# Mutating a minibinder against bacterial methionyl-tRNA formyltransferase

The target is bacterial methionyl-tRNA formyltransferase.

Target sequence: MATYEGWCKADDVQVKWEENTSTVFNMIRGADPQPGANTTFNGTKLSLYDAAASSDNTAIPGTVISIGEFGIQISTGDGAVNIGRVRESGSGKVTSSEWAESVGLAVGDLLGT

Starting binder: SEEEREWLNSLTEEDLKKMSSEELIDALILRLVLQYPETDEEDAREMREKYSRYSQEALVANFEFHREYPGVPFNEGLDWLEENGYPPIR

The two are predicted to dock like this:
């Protein structure tokens, strides 16, 4: 039986920050809004929305590079992505800055943990 | 609901081709809501907005595609439409 790559597995939408920027960006965009690509922070699962690719990368993959009005930037294997909105399980979508404030996210924090 | 799931499963290609674009979009969104219960009204509005850019024929093709490949994420399904001769008409 043929299975199509990456389409029938729920865990395939889990972001692997060590992959290159285009792979991470395409996974998040492809799953926006459903099912929503996910990551974790302090054991809490969150879905990621409104991705934009960028070339600024000076950190370990998964590291929060910046937190601002237009989103949070997260390092990938060879660049970064900006995430405009997020959703924790059981909650509505909020801006990344609102979420960051609510959980005390700081530059340097590591997603995927 | 289980009744809605049964109705979606009963739709043949011939049935789909007779549906209006609005009916097809309603069915497509219903399918995603049933598959991903966390879908909220904002998600549904975003998906409806994107689906509204496509022809009736494209919406039929998209429904059949997701029936055959149920795990494909929303935007990857739209990418498939564009790659297979169904670009957005708007």
């Amino acid at each position: 039986m043929a299975t199509y790559e990456g389409w029938c597995k729920a865990d395939d939408v889990q972001v692997k920050w060590e992959e290159n920027t285009s792979t991470v960006f395409n996974m998040i965009r492809g799953a926006d809004p459903q099912p929503g690509a996910n990551t974790t922070f302090n054991g809490t699962k969150l879905s990621l929305y409104d991705a934009a690719a960028s070339s600024d990368n000076t950190a370990i993959p998964g590291t929060v590079i910046s937190i601002g009005e237009f989103g949070i930037q997260i390092s990938t294997g060879d660049g970064a992505v900006n995430i405009g909105r997020v959703r924790e399980s059981g909650s509505g979508k909020v801006t990344s800055s609102e979420w960051a404030e609510s959980v005390g996210l700081a530059v340097g924090d590591l997603l995927g943990t | 609901s289980e009744e809605e799931r049964e109705w979606l499963n009963s739709l043949t290609e011939e049935d789909l081709k007779k549906m209006s674009s609005e009916e097809l979009i309603d069915a497509l969104i219903l399918r995603l809501v049933l598959q991903y219960p966390e879908t909220d009204e904002e998600d549904a509005r975003e998906m409806r907005e994107k689906y509204s850019r496509y022809s009736q024929e494209a919406l039929v093709a998209n429904f059949e595609f997701h029936r055959e490949y149920p795990g494909v994420p929303f935007n990857e399904g739209l990418d498939w439409l564009e790659e297979n001769g169904y670009p957005p008409i708007r």

All structures and outcomes here are computed from a structural model, so treat them as plausible predictions that have not been measured.

## Step 1: Glu38→Lys

In our computational screen, the binder mutation Glu38→Lys is predicted to weaken binding relative to the starting design, which remains the reference (the best design so far). Loop residue Glu38 only grazes target Gln34 and Arg87, and lysine keeps just the brush with Gln34. The likely problem is electrostatic: a positive charge replaces a negative one near a target arginine.

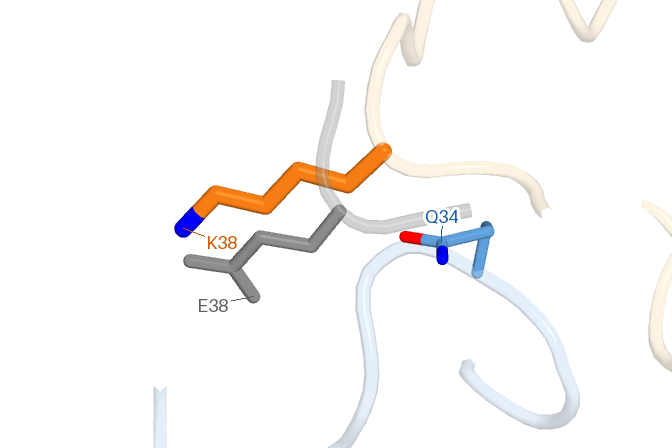
Glu38→Lys beside target Gln34, with the old side chain in gray, the new one in orange and the target in blue. Here and below, any dashes link polar atoms that lie close in one sampled model; a bond that most other predictions lack is treated as absent in the text.

## Step 2: Tyr36→Ile

Should Tyr36→Ile be adopted, the target is expected to be held far more weakly. This loop tyrosine lies against target Gln34 and Pro35, whereas the isoleucine variant cannot be placed reliably on the target. Aromatic rings stack well on proline, and a shorter, branched side chain probably cannot supply that flat surface. Tyr36 stays.

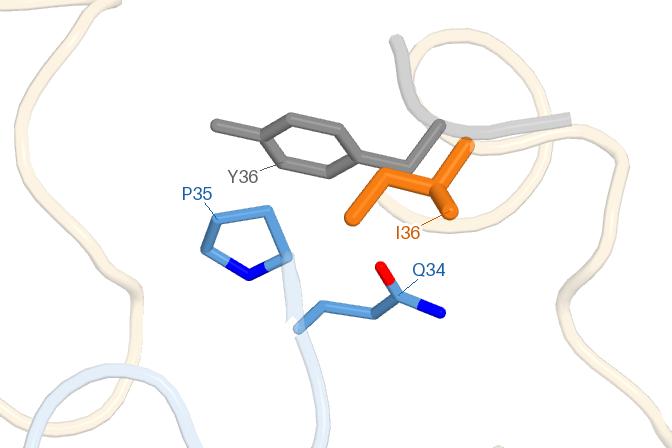
Tyr36→Ile laid onto the reference's pose, with target Gln34 and Pro35.

## Step 3: Asp79→Glu

If we introduce Asp79→Glu, what we see in the model is steady binding. From binder helix 6, either acid forms a salt bridge with target Arg29. The longer glutamate also rests against that arginine, and the pose shifts, bringing binder Phe65 and Trp80 onto target Tyr4. These additions yield no net gain, so Asp79 stays.

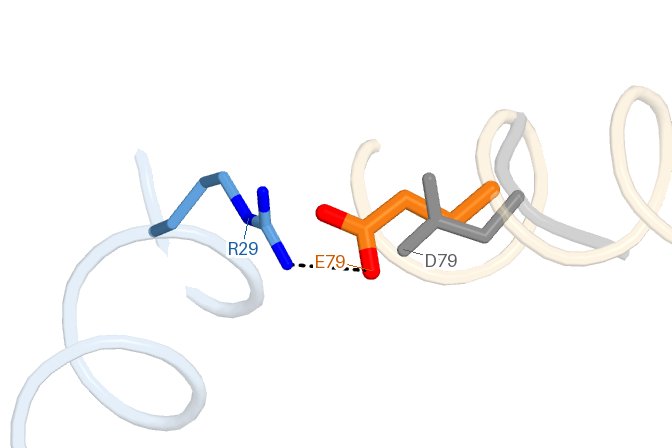
Asp79→Glu with target Arg29.

## Step 4: Glu76→Gln

Scoring of Glu76→Gln against the target places it about level with the reference in predicted binding. Glu76, in helix 6, sits against target Gly30 and shares a backbone hydrogen bond with it. Glutamine loses that bond but hydrogen-bonds to target Trp7 and touches target Cys8 and Gly30. It looks like an even trade, and Glu76 is retained.

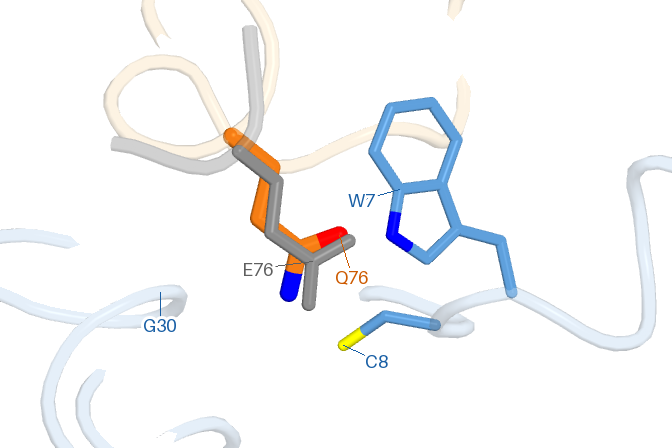
Glu76→Gln with target Trp7, Cys8 and Gly30.

## Step 5: Thr39→Asp

In our screen, Thr39→Asp is predicted to weaken binding sharply. The loop threonine hydrogen-bonds to target Gln34, while the aspartate variant has no trustworthy bound arrangement to inspect. One possibility is that a charge is costly to bury here, especially beside binder Glu38 and Asp40. The mutation is dropped.

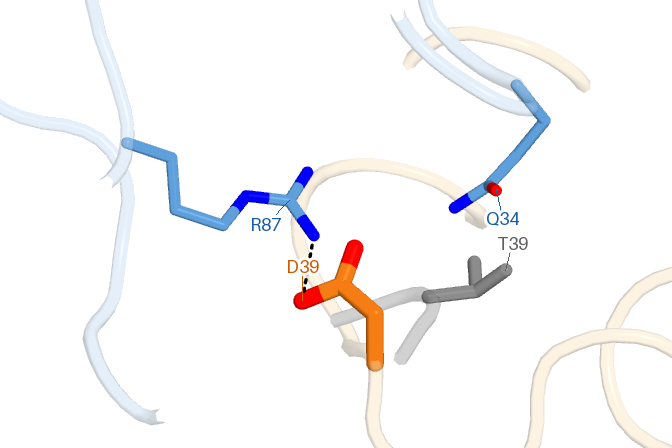
Thr39→Asp with target Gln34 and Arg87.

## Step 6: Asn75→Arg

Should Asn75→Arg be adopted, the modelled hold on the target will be weaker. Asn75, in helix 6, hydrogen-bonds to the backbone of target Arg29 and Asp32, and nestles against target Gly30 with a bond between their backbones. Arginine gives all this up and brings its positive charge near target Arg29. A compact, neutral amide seems the better partner for this exposed backbone, and Asn75 stays.

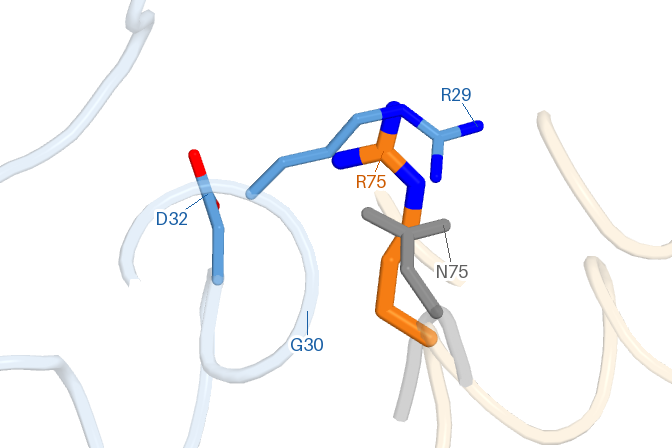
Asn75→Arg with target Arg29, Gly30 and Asp32.

## Step 7: Glu42→Tyr

If we introduce Glu42→Tyr, the prediction is much looser binding. Glu42 reaches from helix 4 to form a salt bridge with target Arg85, and with tyrosine the model finds no convincing way to seat the binder. Losing the charge pair probably hurts, and the bulky ring may add to the damage. Glu42 stays.

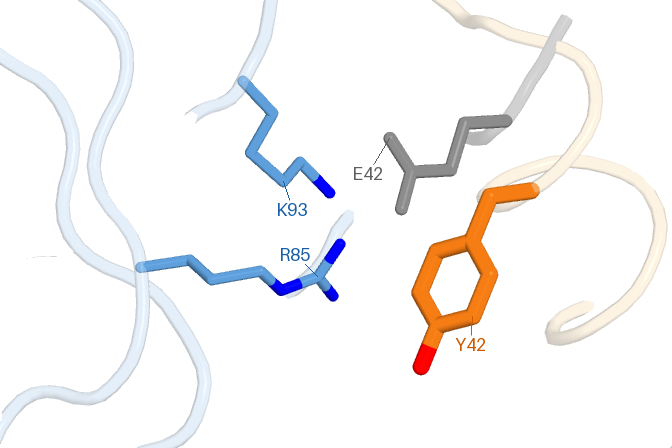
Glu42→Tyr with target Arg85 and Lys93.

## Step 8: Met47→Ser

Scoring of Met47→Ser puts its predicted binding roughly on a par with the reference. Met47, in helix 4, leans on target Pro33 and Gln34, while serine hardly reaches the proline. The methionine's packing apparently contributes little, but removing it gains nothing, so it remains.

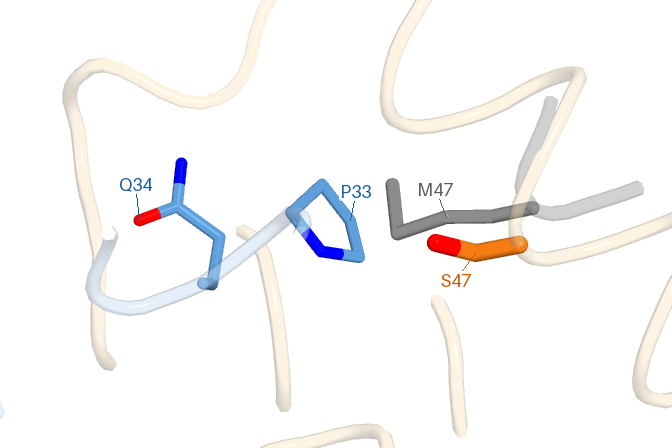
Met47→Ser with target Pro33 and Gln34.

## Step 9: Tyr36→Val

The screen predicts that Tyr36→Val greatly weakens binding. As with isoleucine, replacing the ring that covers target Gln34 and Pro35 leaves the binder's placement uncertain. Both substitutes are hydrophobic and β-branched, which suggests that hydrophobicity is insufficient without the tyrosine's reach or shape. The reference is unchanged.

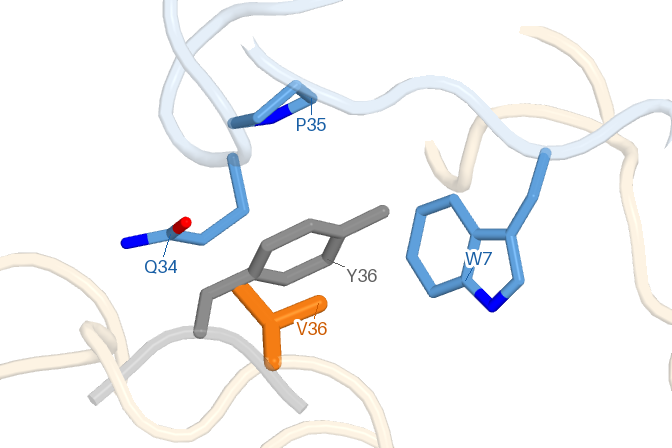
Tyr36→Val with target Trp7, Gln34 and Pro35.

## Step 10: Gly71→Phe

Should Gly71→Phe be adopted, the target is predicted to be held more tightly. The loop glycine only skims target Trp7 and Cys8. Phenylalanine packs against both and against target Ala10, while binder Pro73 also settles onto target Trp7. The gain plausibly comes from covering a fairly hydrophobic patch that glycine leaves open. This variant becomes the reference.

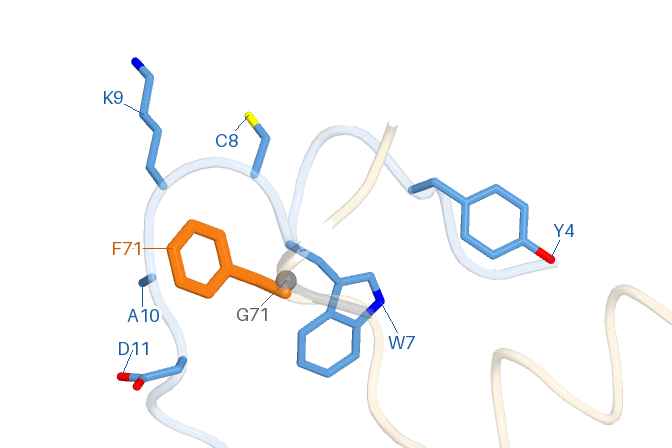
Gly71→Phe with target Tyr4, Trp7, Cys8, Lys9, Ala10 and Asp11.

## Step 11: Glu46→Asn

If we introduce Glu46→Asn, what we see is far looser computed binding. Glu46, in helix 4, sits near the like charge of target Asp32 but forms salt bridges with target Arg85 and Lys93. Asparagine makes no lasting contact. Binder Asp43 also loses its hydrogen bond to target Gln34, and binder Met47 its packing there. The bridges appear to far outweigh any repulsion, so Glu46 stays.

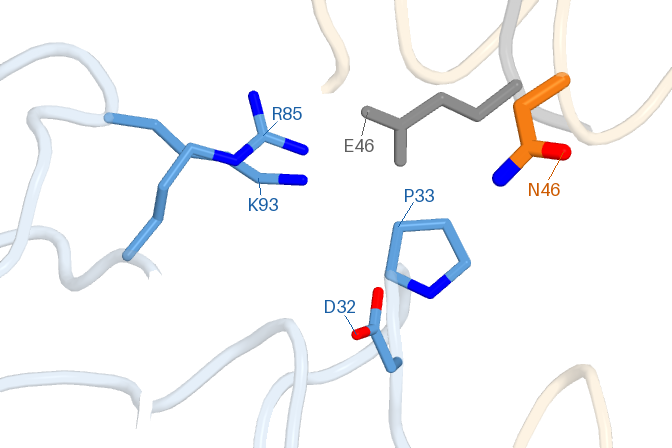
Glu46→Asn with target Asp32, Pro33, Arg85 and Lys93.

## Step 12: Asp40→Thr

Scoring of Asp40→Thr places it below the reference in predicted binding. The loop aspartate forms a salt bridge with target Arg87, which neutral threonine merely brushes. A hydroxyl seems a poor substitute for a carboxylate facing an arginine, and Asp40 is kept.

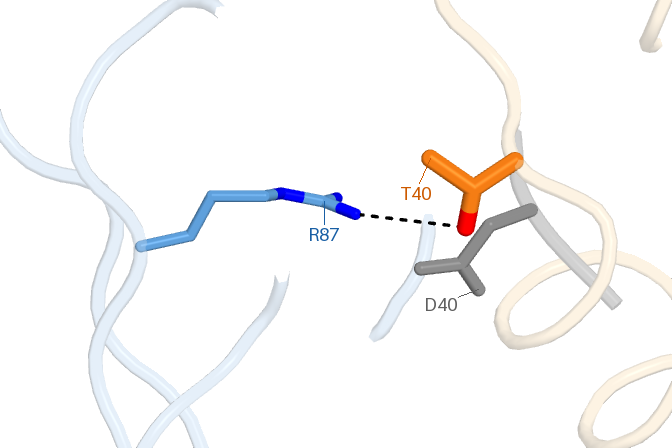
Asp40→Thr with target Arg87.

## Step 13: His66→Arg

In our screen, His66→Arg is predicted to strengthen binding. Neither residue at this helix 5 position keeps in contact with the target, so direct contacts do not explain the result. Nearby, binder Phe65 gains packing with target Trp7, and binder Tyr69 with target Trp7 and Cys8, while binder Pro73 leaves the tryptophan. The arginine may act indirectly by repositioning its aromatic neighbours. It joins Phe71 in the new reference.

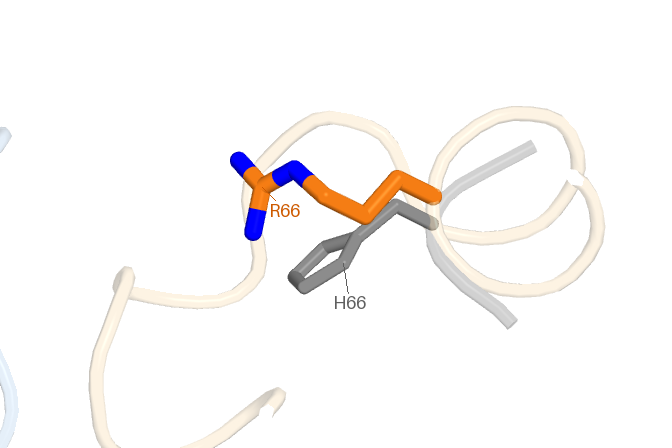
His66→Arg, with no target residue near enough to draw.

## Step 14: Tyr51→Phe

Should Tyr51→Phe be adopted, the target is expected to be held about equally tightly. Neither ring at this helix 4 position engages the target consistently, which probably explains why removing the hydroxyl matters so little. Tyr51 stays.

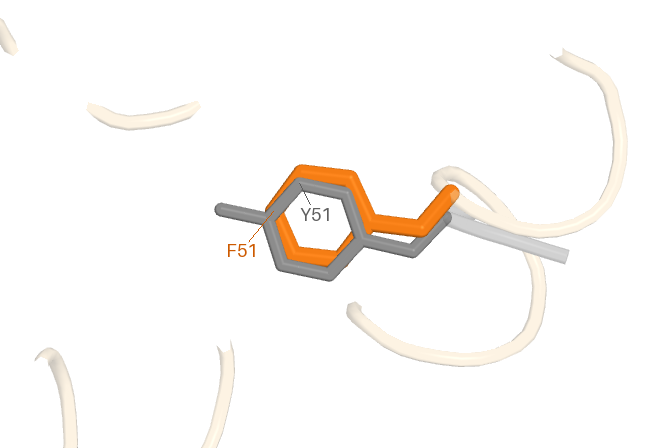
Tyr51→Phe, with no target residue within drawing range.

## Step 15: Glu76→Leu

If we introduce Glu76→Leu, modelled binding holds steady. In the current reference, Glu76 hydrogen-bonds to target Trp7. Leucine cannot, but it preserves the packing and backbone hydrogen bond with target Gly30. Together with the glutamine result, this suggests that the charge here is dispensable. The reference keeps Glu76.

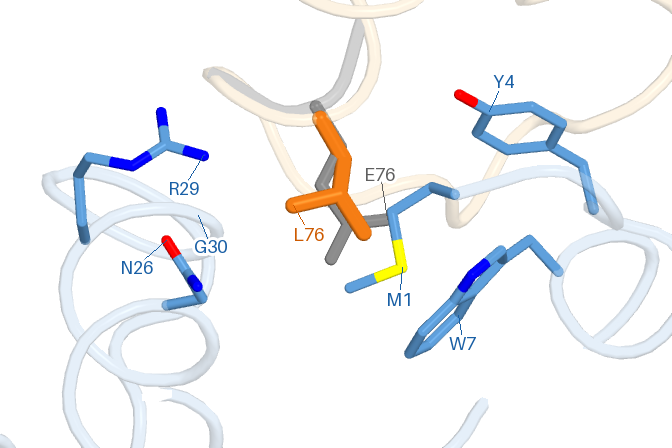
Glu76→Leu with target Met1, Tyr4, Trp7, Asn26, Arg29 and Gly30.

## Step 16: Phe71→Lys

Scoring of Phe71→Lys leaves predicted binding about level with the reference. Phe71 now lies across target Trp7, Cys8, Lys9 and Ala10, with a backbone hydrogen bond to the tryptophan. Lysine instead packs against target Asp11. The ring therefore seems replaceable, perhaps because a long, positive side chain finds compensation at the neighbouring acid. Phe71 is carried forward.

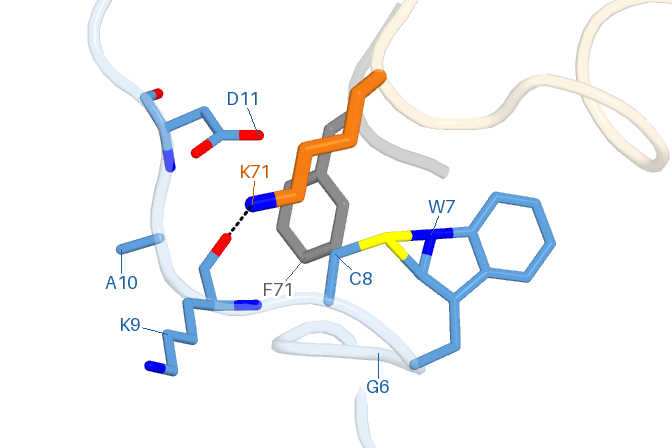
Phe71→Lys with target Gly6, Trp7, Cys8, Lys9, Ala10 and Asp11.

## Step 17: Glu42→His

The screen predicts that Glu42→His weakens binding. The salt bridge to target Arg85 becomes a hydrogen bond from a largely neutral ring, and binder Glu46 ends up near the like charge of target Asp50. Since tyrosine also loses here, negative charge is probably what this position needs. Glu42 stays.

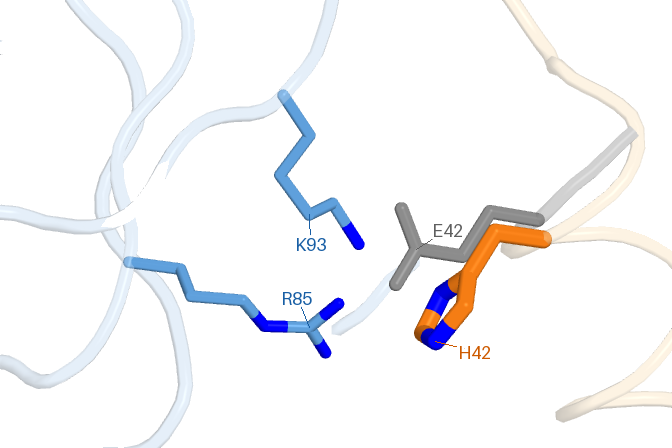
Glu42→His with target Arg85 and Lys93.

## Step 18: Thr39→Ala

Should Thr39→Ala be adopted, the predicted hold on the target will be tighter. Threonine's hydrogen bond to target Gln34 gives way to simple packing. Elsewhere, binder Glu76 moves its packing from target Gly30 to target Trp7, while binder Met47 and Asn75 lose some of theirs, so the contacts do not clearly explain the gain. Given the aspartate result, a small, uncharged side chain may simply fit best, with no polar group to strip of water. Ala39 enters the reference.

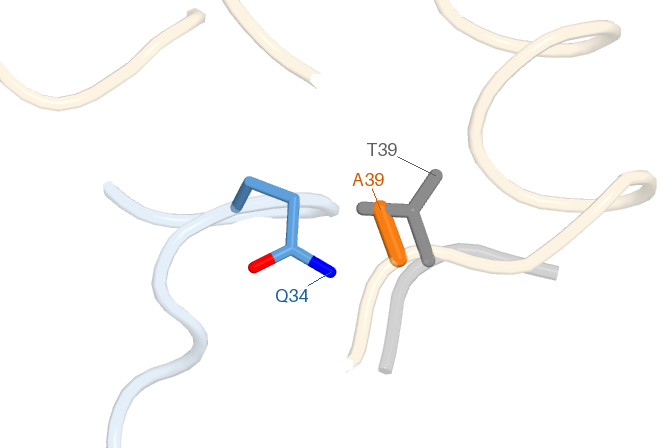
Thr39→Ala with target Gln34.

## Step 19: Glu68→Lys

If we introduce Glu68→Lys, we see essentially unchanged binding in the model. Either side chain on helix 5 only grazes target Cys8. Unlike the same reversal at binder position 38, this one has no charged target partner, which may be why it is tolerated. Glu68 stays.

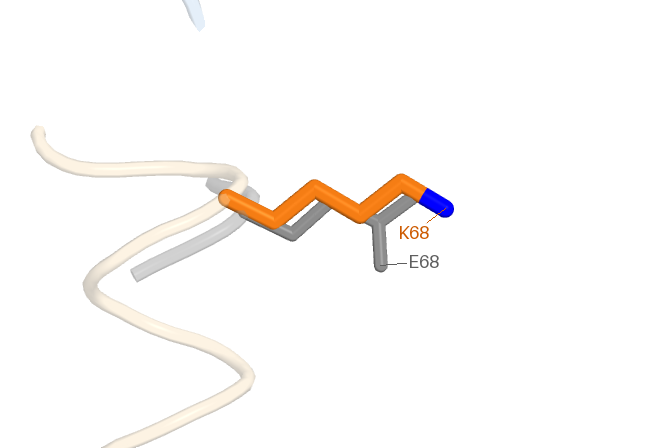
Glu68→Lys, with no target residue close enough to show.

## The resulting design

The best design overall is Thr39→Ala/His66→Arg/Gly71→Phe. It is predicted to bind far better than the starting design, and its interface is modelled with confidence.

Final binder: SEEEREWLNSLTEEDLKKMSSEELIDALILRLVLQYPEADEEDAREMREKYSRYSQEALVANFEFRREYPFVPFNEGLDWLEENGYPPIR

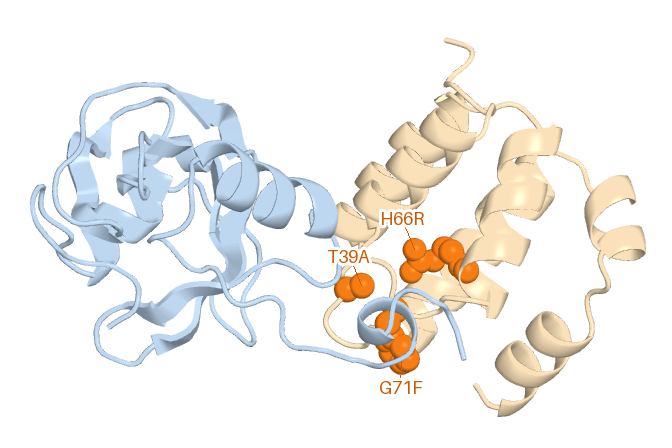
The final complex, with the target in pale blue, the binder in pale orange and the side chains of Thr39→Ala/His66→Arg/Gly71→Phe as orange spheres.

## What this target wants from a binder

The predictions favor acids facing target Arg85, Arg87 and Lys93. Binder Asp40, Glu42 and Glu46 each outperform the replacements tried, and Asp43 joins the same network, though it is untested.

Along the target stretch from Arg29 to Pro35, they favor a close fit: an aromatic ring at binder position 36, a small neutral residue at 39, and asparagine at 75 to hydrogen-bond to the target backbone.

Around target Trp7 and Cys8, they favor a substantial side chain at binder position 71, where phenylalanine and lysine do about equally well. Arginine at 66 also helps, possibly by positioning binder Phe65 and Tyr69. Binder positions 47, 51, 68, 76 and 79 tolerate the mutations tried without benefiting.

The changes to avoid in the binder, according to the model, are neutralizing the acids at 40, 42 or 46, placing positive charge at 38 or 75 near target arginines, putting aspartate at 39, and trading the ring at 36 for a β-branched side chain.